Interviewer: The target is a DUF3574 domain-containing protein from Cyanobacteriota.

Target sequence: MTLLQKSLNSLSLAGLLFLVPADTNTFFYTQSLPTPTQNSSEKILTKDELYFGLSKPGGKMVSEVEWQQFLNRVITPRFQQGLTVMDAYGQYLNSSGKMTREKTKLIILIYENSPRKNHMIEEMISSYKQTFQQESVLRVTSTVKVSF

Starting binder: MKRVRVELGGREFELEQQLGDVPVERLSDDTRATIASSVEPDQTLEAMIAYEEDNGDIEVLIAVVRPDGEREYYEVIQKAQ

Predicted structure:
């Protein structure tokens, strides 16, 4: 048996994480948290911060068009209920002691921890590194208390 | 990104990259037809990403682009036998 669930105007809900049960019949919007039977408005979730550097080898850059394609084709389908995107830059000493500044996209994901979600995130990172010839993507994981 | 071709519900689709750990050959005819039905003739299938759950279910994550450039996202679940 095959089940289909349509996400409501996906990115219009960005910045608000809904954990929608798979048995939602018609998706107009859902304001309930993942399980309305919980006695607390607070939940303990996992937060990832992913730092996608925009520098490419040879002094080239990941363009905004290239970034939007990656975001829309690779990241958002895996986190359809929401994510946060921020423009940033990193500043650090490289291995030769030179201060380096790099434009960066910061993605914030908040989700229920599972091996499956971890695998999806690892695939996103691996795809980014391969697509844009990056050696690494900084991933910072923390446990957070969230309330709605 | 590389382009790949897939057949779903008797229709041929072209994607820039197929991701996930489940190849299209493991999707049932019913699942392929369900995915194809979510893509109107004037829409484009932009992403199809399949993962297998521990219980043998297959979750297929889908992005579709409308003619106006807006995206719709779907989740299709193929239940284990």

Every structure and binding outcome here is predicted rather than measured.

Will the target be bound less tightly after the binder mutations E16→D/L61→F?

Designer: No, about equally tightly, by prediction. D16 keeps the salt bridge to target R73. Leucine 61 lies against target P77 and R78, while the larger phenylalanine meets P77 and M120. The starting design remains the incumbent, our best so far.

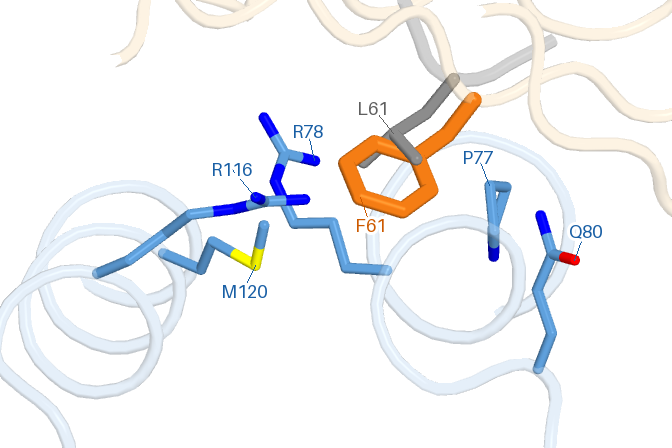
L61→F near target P77, R78 and M120, with the old side chain gray, the new one orange and target residues blue. In every panel, a dashed line is a polar contact in that particular model; only those that persist from model to model count as bonds in the text.

Interviewer: Would L61→T/A63→S make a stronger or a weaker candidate?

Designer: Much weaker, it seems, with no reliable complex predicted. Both sit on the binder's fourth strand, L61 covering target P77 and A63 grazing it. Small polar side chains probably suit that proline's nonpolar ring poorly.

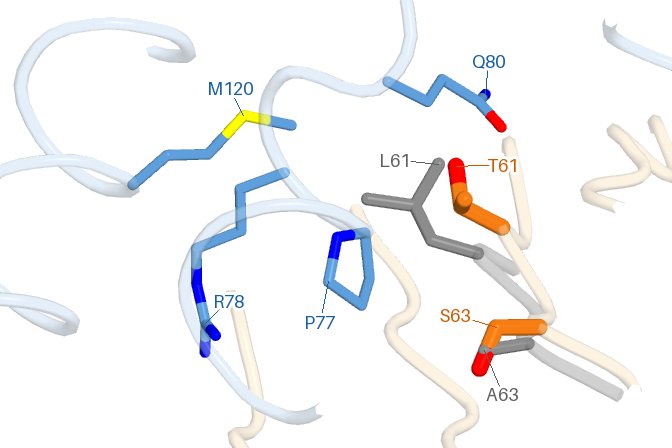
L61→T/A63→S near target P77 and R78.

Interviewer: Is E72→Q/V76→L a gain or a loss for binding?

Designer: Seemingly a large loss, and the predicted placement becomes uncertain. On the binder's fifth strand, E72 pairs with target K6 and V76 rests on target L4. Glutamine removes the charge and leucine adds bulk, so either could be responsible.

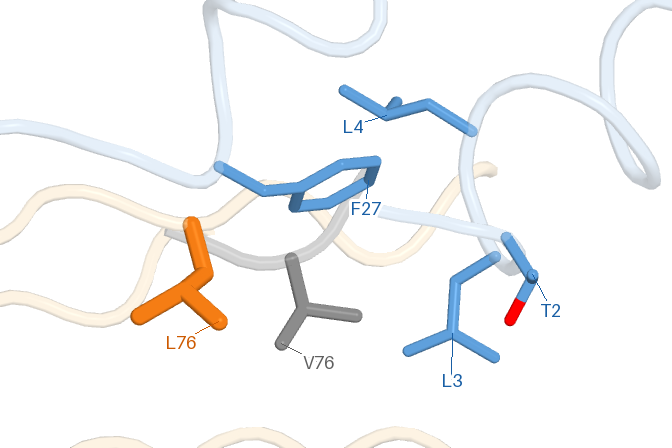
V76→L near target L3 and L4.

Interviewer: Is I49→V/A63→V an upgrade over the incumbent?

Designer: No, a steep predicted downgrade, without a dependable binding arrangement. I49, on the binder's third strand, presses against target P77 and R78. Valine shortens that reach and may crowd position 63, so staying hydrophobic is apparently not enough.

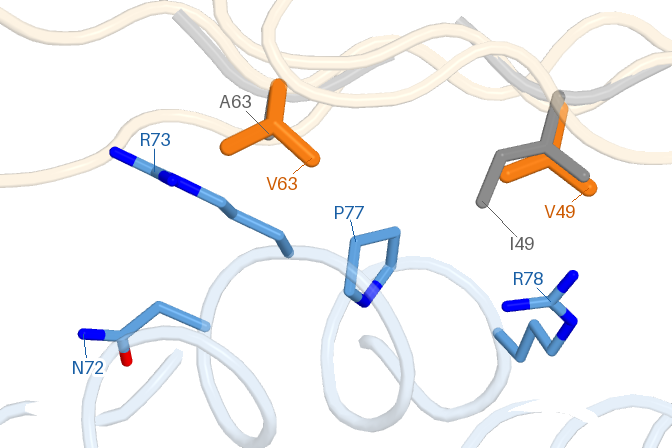
I49→V/A63→V near target P77 and R78.

Interviewer: What would you expect Q17→M/E75→R to do to binding?

Designer: Probably strengthen it, so this becomes the incumbent. Loop position 17 makes no lasting contact either way. Position 75 gives up its backbone bond with target Q5 and only brushes Q80. Meanwhile binder Q18 gains hydrogen bonds to target R78 and the backbone of R73, which may outweigh binder R3 approaching the like-charged R73.

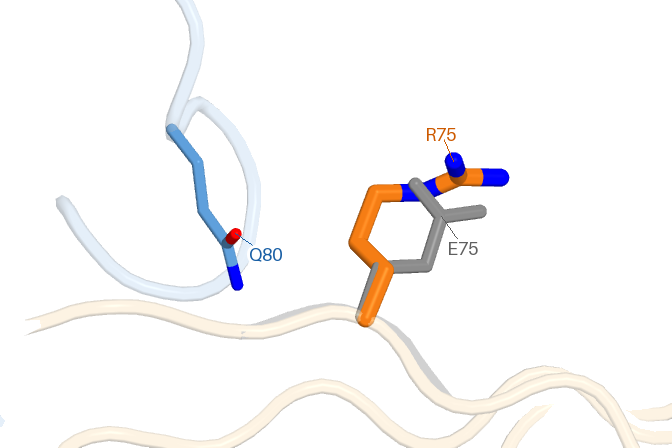
E75→R near target Q80.

Interviewer: Will the target be bound less tightly after Q18→M/L19→W?

Designer: Yes, less tightly, in the prediction. Methionine cannot reproduce Q18's hydrogen bonds, and where L19 touches target S126 and S127, tryptophan meets only S127. This binder loop may be poorly suited to bulky nonpolar residues.

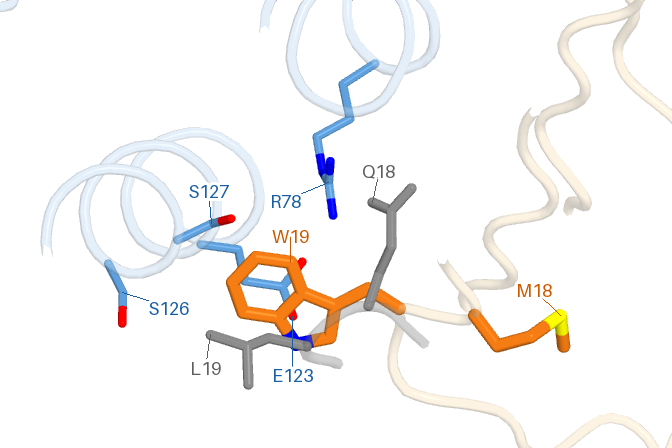
Q18→M/L19→W near target R78, S126 and S127.

Interviewer: Would Y51→Q/E53→D be stronger or weaker?

Designer: Far weaker, it seems, with no trustworthy pose. Binder Y51 hydrogen-bonds to target R78 and E123 while its ring lies against H119 and M120, and glutamine lacks that broad face. Aspartate may also fall short of E53's salt bridge to target R116.

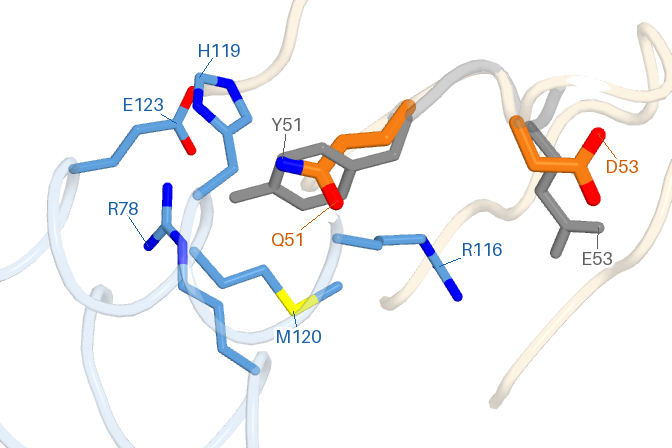
Y51→Q/E53→D near target R78, R116, M120 and E123.

Interviewer: Is Q18→D/E46→D a gain or a loss?

Designer: Seemingly neither, so the incumbent stays. D18 loses the glutamine's hydrogen bonds, but D46 adds a salt bridge to target R73, and binder R3 is no longer close to that arginine. These effects may cancel.

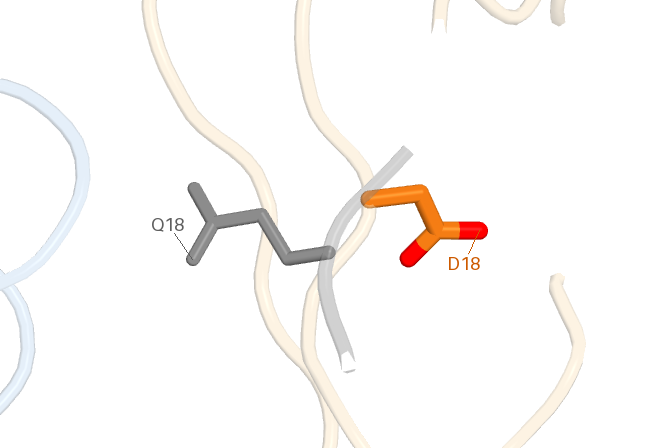
Close-up of Q18→D, with no target residue near enough to draw.

Interviewer: Is R71→N/R75→T an upgrade?

Designer: No, a predicted sideways move, and we keep neither. Binder N71 touches target N72 as the arginine does. T75 restores the backbone bond with target Q5 without evident benefit, suggesting that arginine is not essential there.

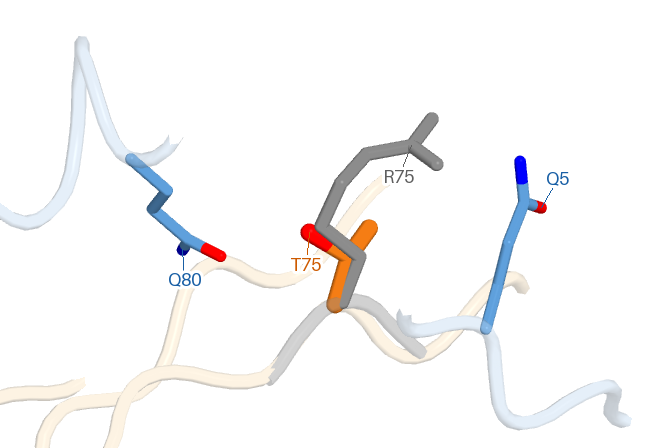
R75→T near target Q5 and Q80.

Interviewer: What should A47→K/L61→F do to binding?

Designer: Probably weaken it greatly, and no convincing complex emerges. Binder A47 sits against target R73, where lysine would bring both bulk and a repelling charge. F61 is tolerated in an earlier combination, so I suspect the lysine.

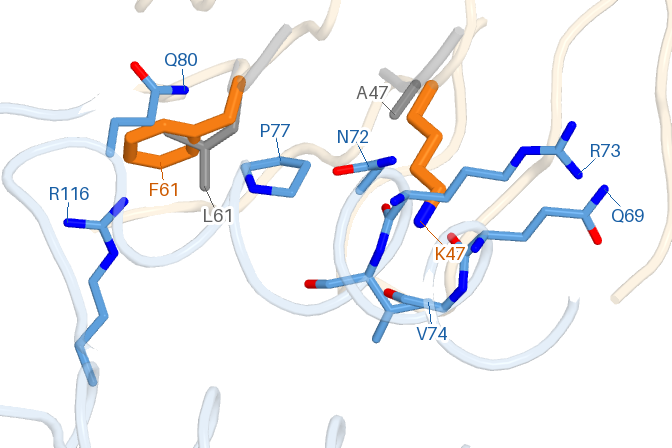
A47→K/L61→F near target R73 and P77.

Interviewer: Will the target be bound less tightly after Y51→K/Y73→T?

Designer: Yes, far less tightly by prediction, with the pose in doubt. Binder Y73 spreads over target T76, P77 and Q80, an area threonine can hardly cover. Lysine at 51 removes another ring and puts positive charge near target R78.

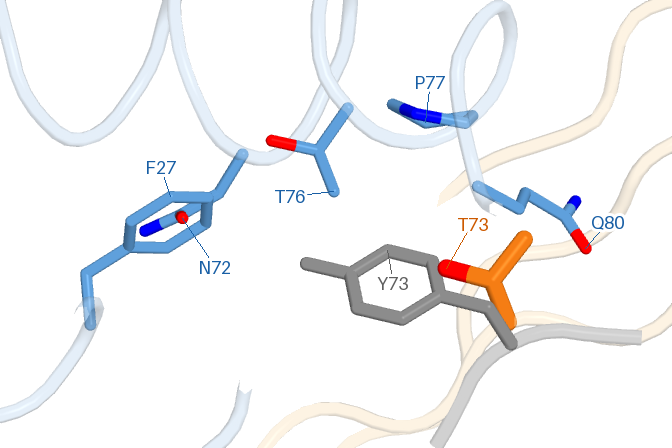
Y73→T near target T76, P77 and Q80.

Interviewer: Would A47→P/E59→S be stronger or weaker?

Designer: Much weaker, it seems, and the binder cannot be placed reliably. Proline may distort the strand facing target R73, while serine forfeits E59's salt bridge to target R116.

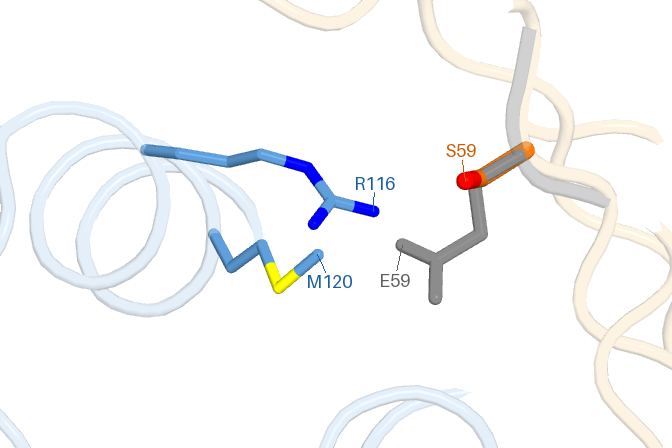
E59→S near target R116 and M120.

Interviewer: Is L61→S/Y73→V a gain or a loss?

Designer: Seemingly a heavy loss, again without a dependable pose. Both original binder residues lean on target P77, and shrinking them together probably strips away much of its nonpolar cover.

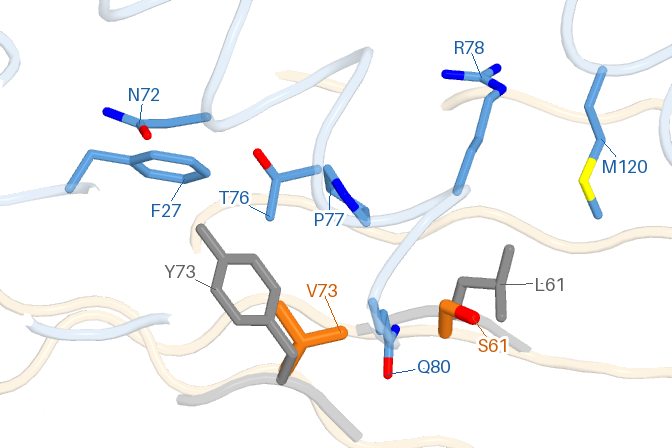
L61→S/Y73→V near target T76, P77 and R78.

Interviewer: Is I62→V/A63→M an upgrade?

Designer: No, a severe predicted downgrade, with uncertain placement. Binder I62 only skims target Q80, and A63 skims N72 and P77. Such light contacts explain little, but every candidate so far that enlarges A63 fares badly, so space there may be tight.

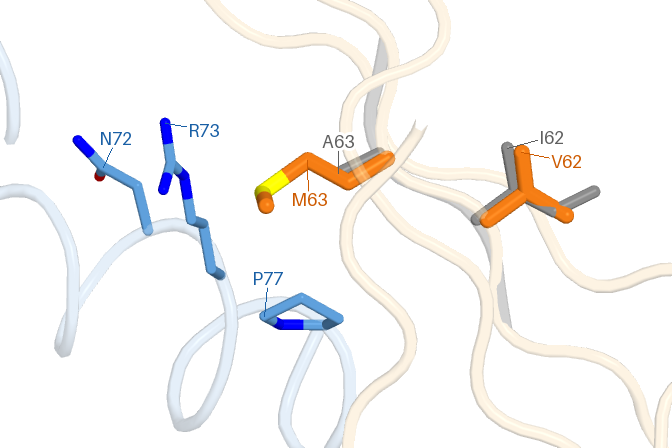
I62→V/A63→M near target N72 and P77.

Interviewer: What do you expect from G20→A/Y73→F?

Designer: Probably weaker binding. Position 20 grazes target E123 either way, and F73 keeps the tyrosine's packing while adding a backbone bond with target S7. The contacts don't explain the decline, though the lost hydroxyl or a stiffer loop might.

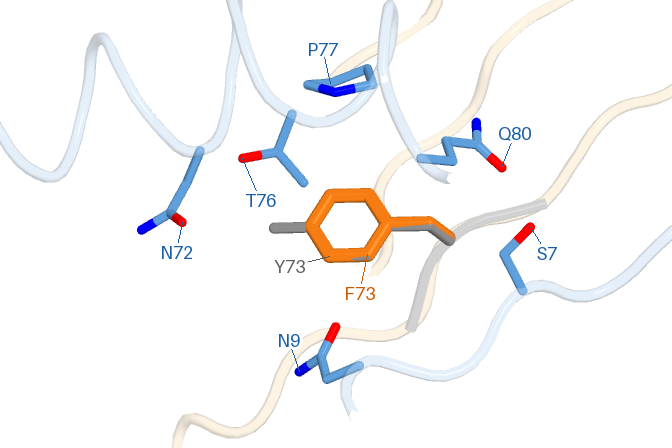
Y73→F near target S7, T76, P77 and Q80.

Interviewer: Will the target be bound less tightly after M17→Q/L19→Q?

Designer: No, more tightly in the prediction, making this the incumbent. Position 17 returns to glutamine, still without steady contact. Position 19 leaves target S126 and S127 to touch V74 and hydrogen-bond to R78 and the backbone of R73, taking over from binder Q18. An amide, able to both donate and accept hydrogen bonds, plausibly suits that spot.

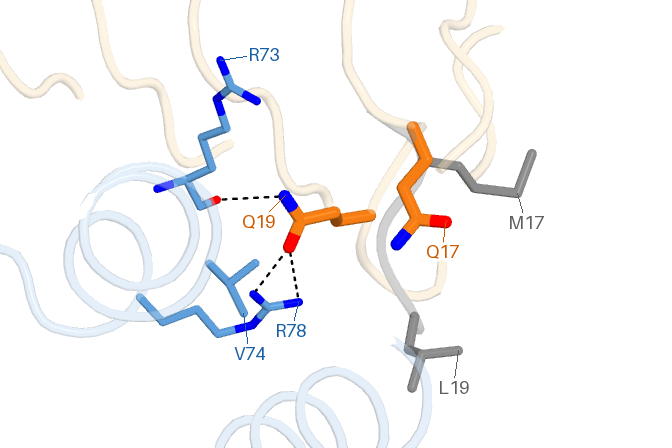
M17→Q/L19→Q near target R73, V74 and R78.

Interviewer: Would I49→Y/Y51→H be stronger or weaker?

Designer: Far weaker, it seems. Y49 touches more of the target and bonds to R73's backbone, but binder Q19 loses its own bond there. H51 holds on to target E123 yet loses the bond to R78 and the contact with H119. The added contact apparently cannot replace what is lost.

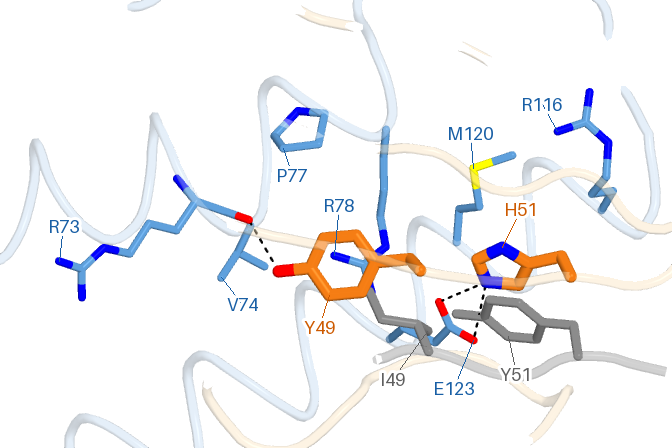
I49→Y/Y51→H near target R73, R78 and E123.

Interviewer: Is E46→G/Y74→F a gain or a loss?

Designer: Seemingly a major loss, with no credible pose. Glycine removes the acidic side chain lying against target R73 and may loosen the binder's third strand. Y74 bonds to target Q80 through its backbone, which phenylalanine could also do, so the glycine looks likelier to blame.

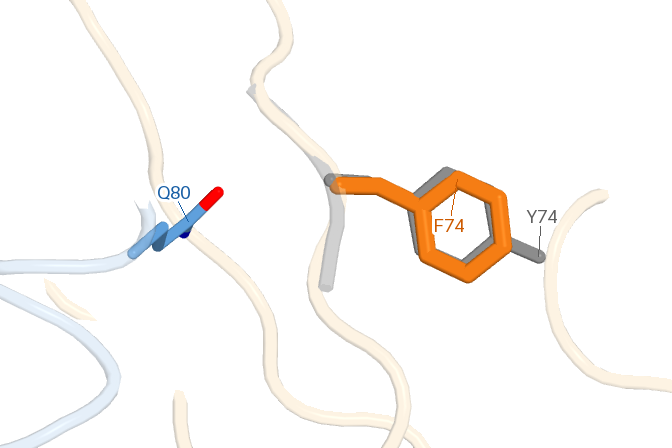
Y74→F near target Q80.

Interviewer: Is R71→N/Y74→F an upgrade?

Designer: Yes, a predicted upgrade, and the new incumbent. Binder N71 adds a hydrogen bond to target N72, while F74 keeps the backbone bond to Q80. The amide pairing may help, but N71 brings no gain alongside T75 earlier, and neither mutation is tested alone.

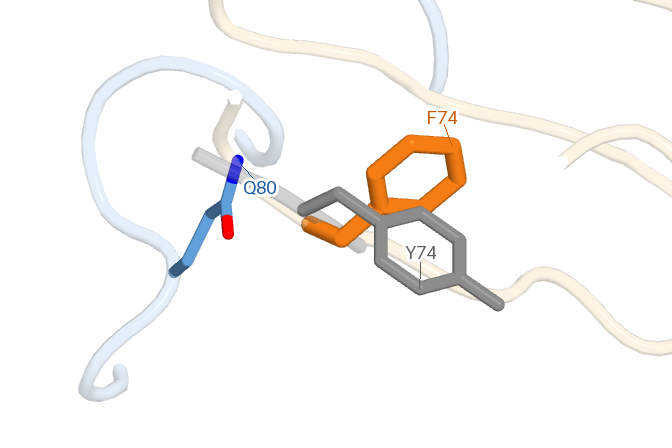
Y74→F beside target Q80.

Interviewer: Which design is best overall?

Designer: That one, carrying L19→Q/R71→N/Y74→F/E75→R. It is predicted to bind far better than the start, with a confidently modelled interface.

Final binder: MKRVRVELGGREFELEQQQGDVPVERLSDDTRATIASSVEPDQTLEAMIAYEEDNGDIEVLIAVVRPDGENEYFRVIQKAQ

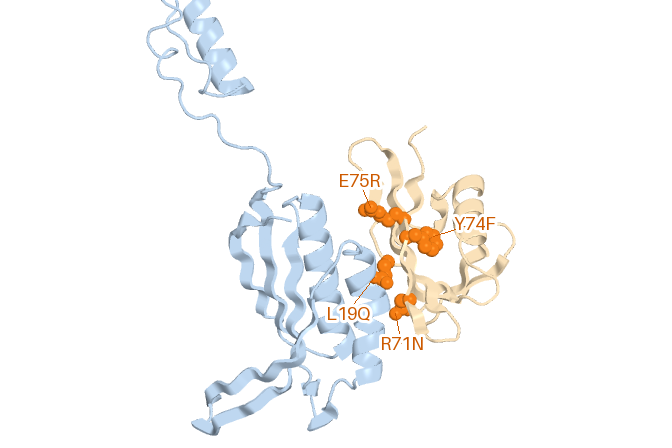
The final complex, with the target pale blue, the binder pale orange and side chains that differ from the start as orange spheres.

Interviewer: What does this target want from a binder?

Designer: The predictions favor nonpolar cover around target P77, from binder I49, L61 and Y73, with tyrosine at 51 spanning target R78, H119, M120 and E123. Around that core they favor acids facing arginines: binder 16 and 46 toward target R73, and 53 and 59 toward R116. The preferred edges carry amides, with binder Q19 reaching target R78 and R73's backbone, and binder N71 meeting target N72.

Because the mutations come in pairs, the cautions for single positions are inferences. The predictions favor keeping alanine at binder 47 and 63, and avoiding small polar residues at 61, replacements for I49, Y51 or Y73, and glycine or proline in the third strand.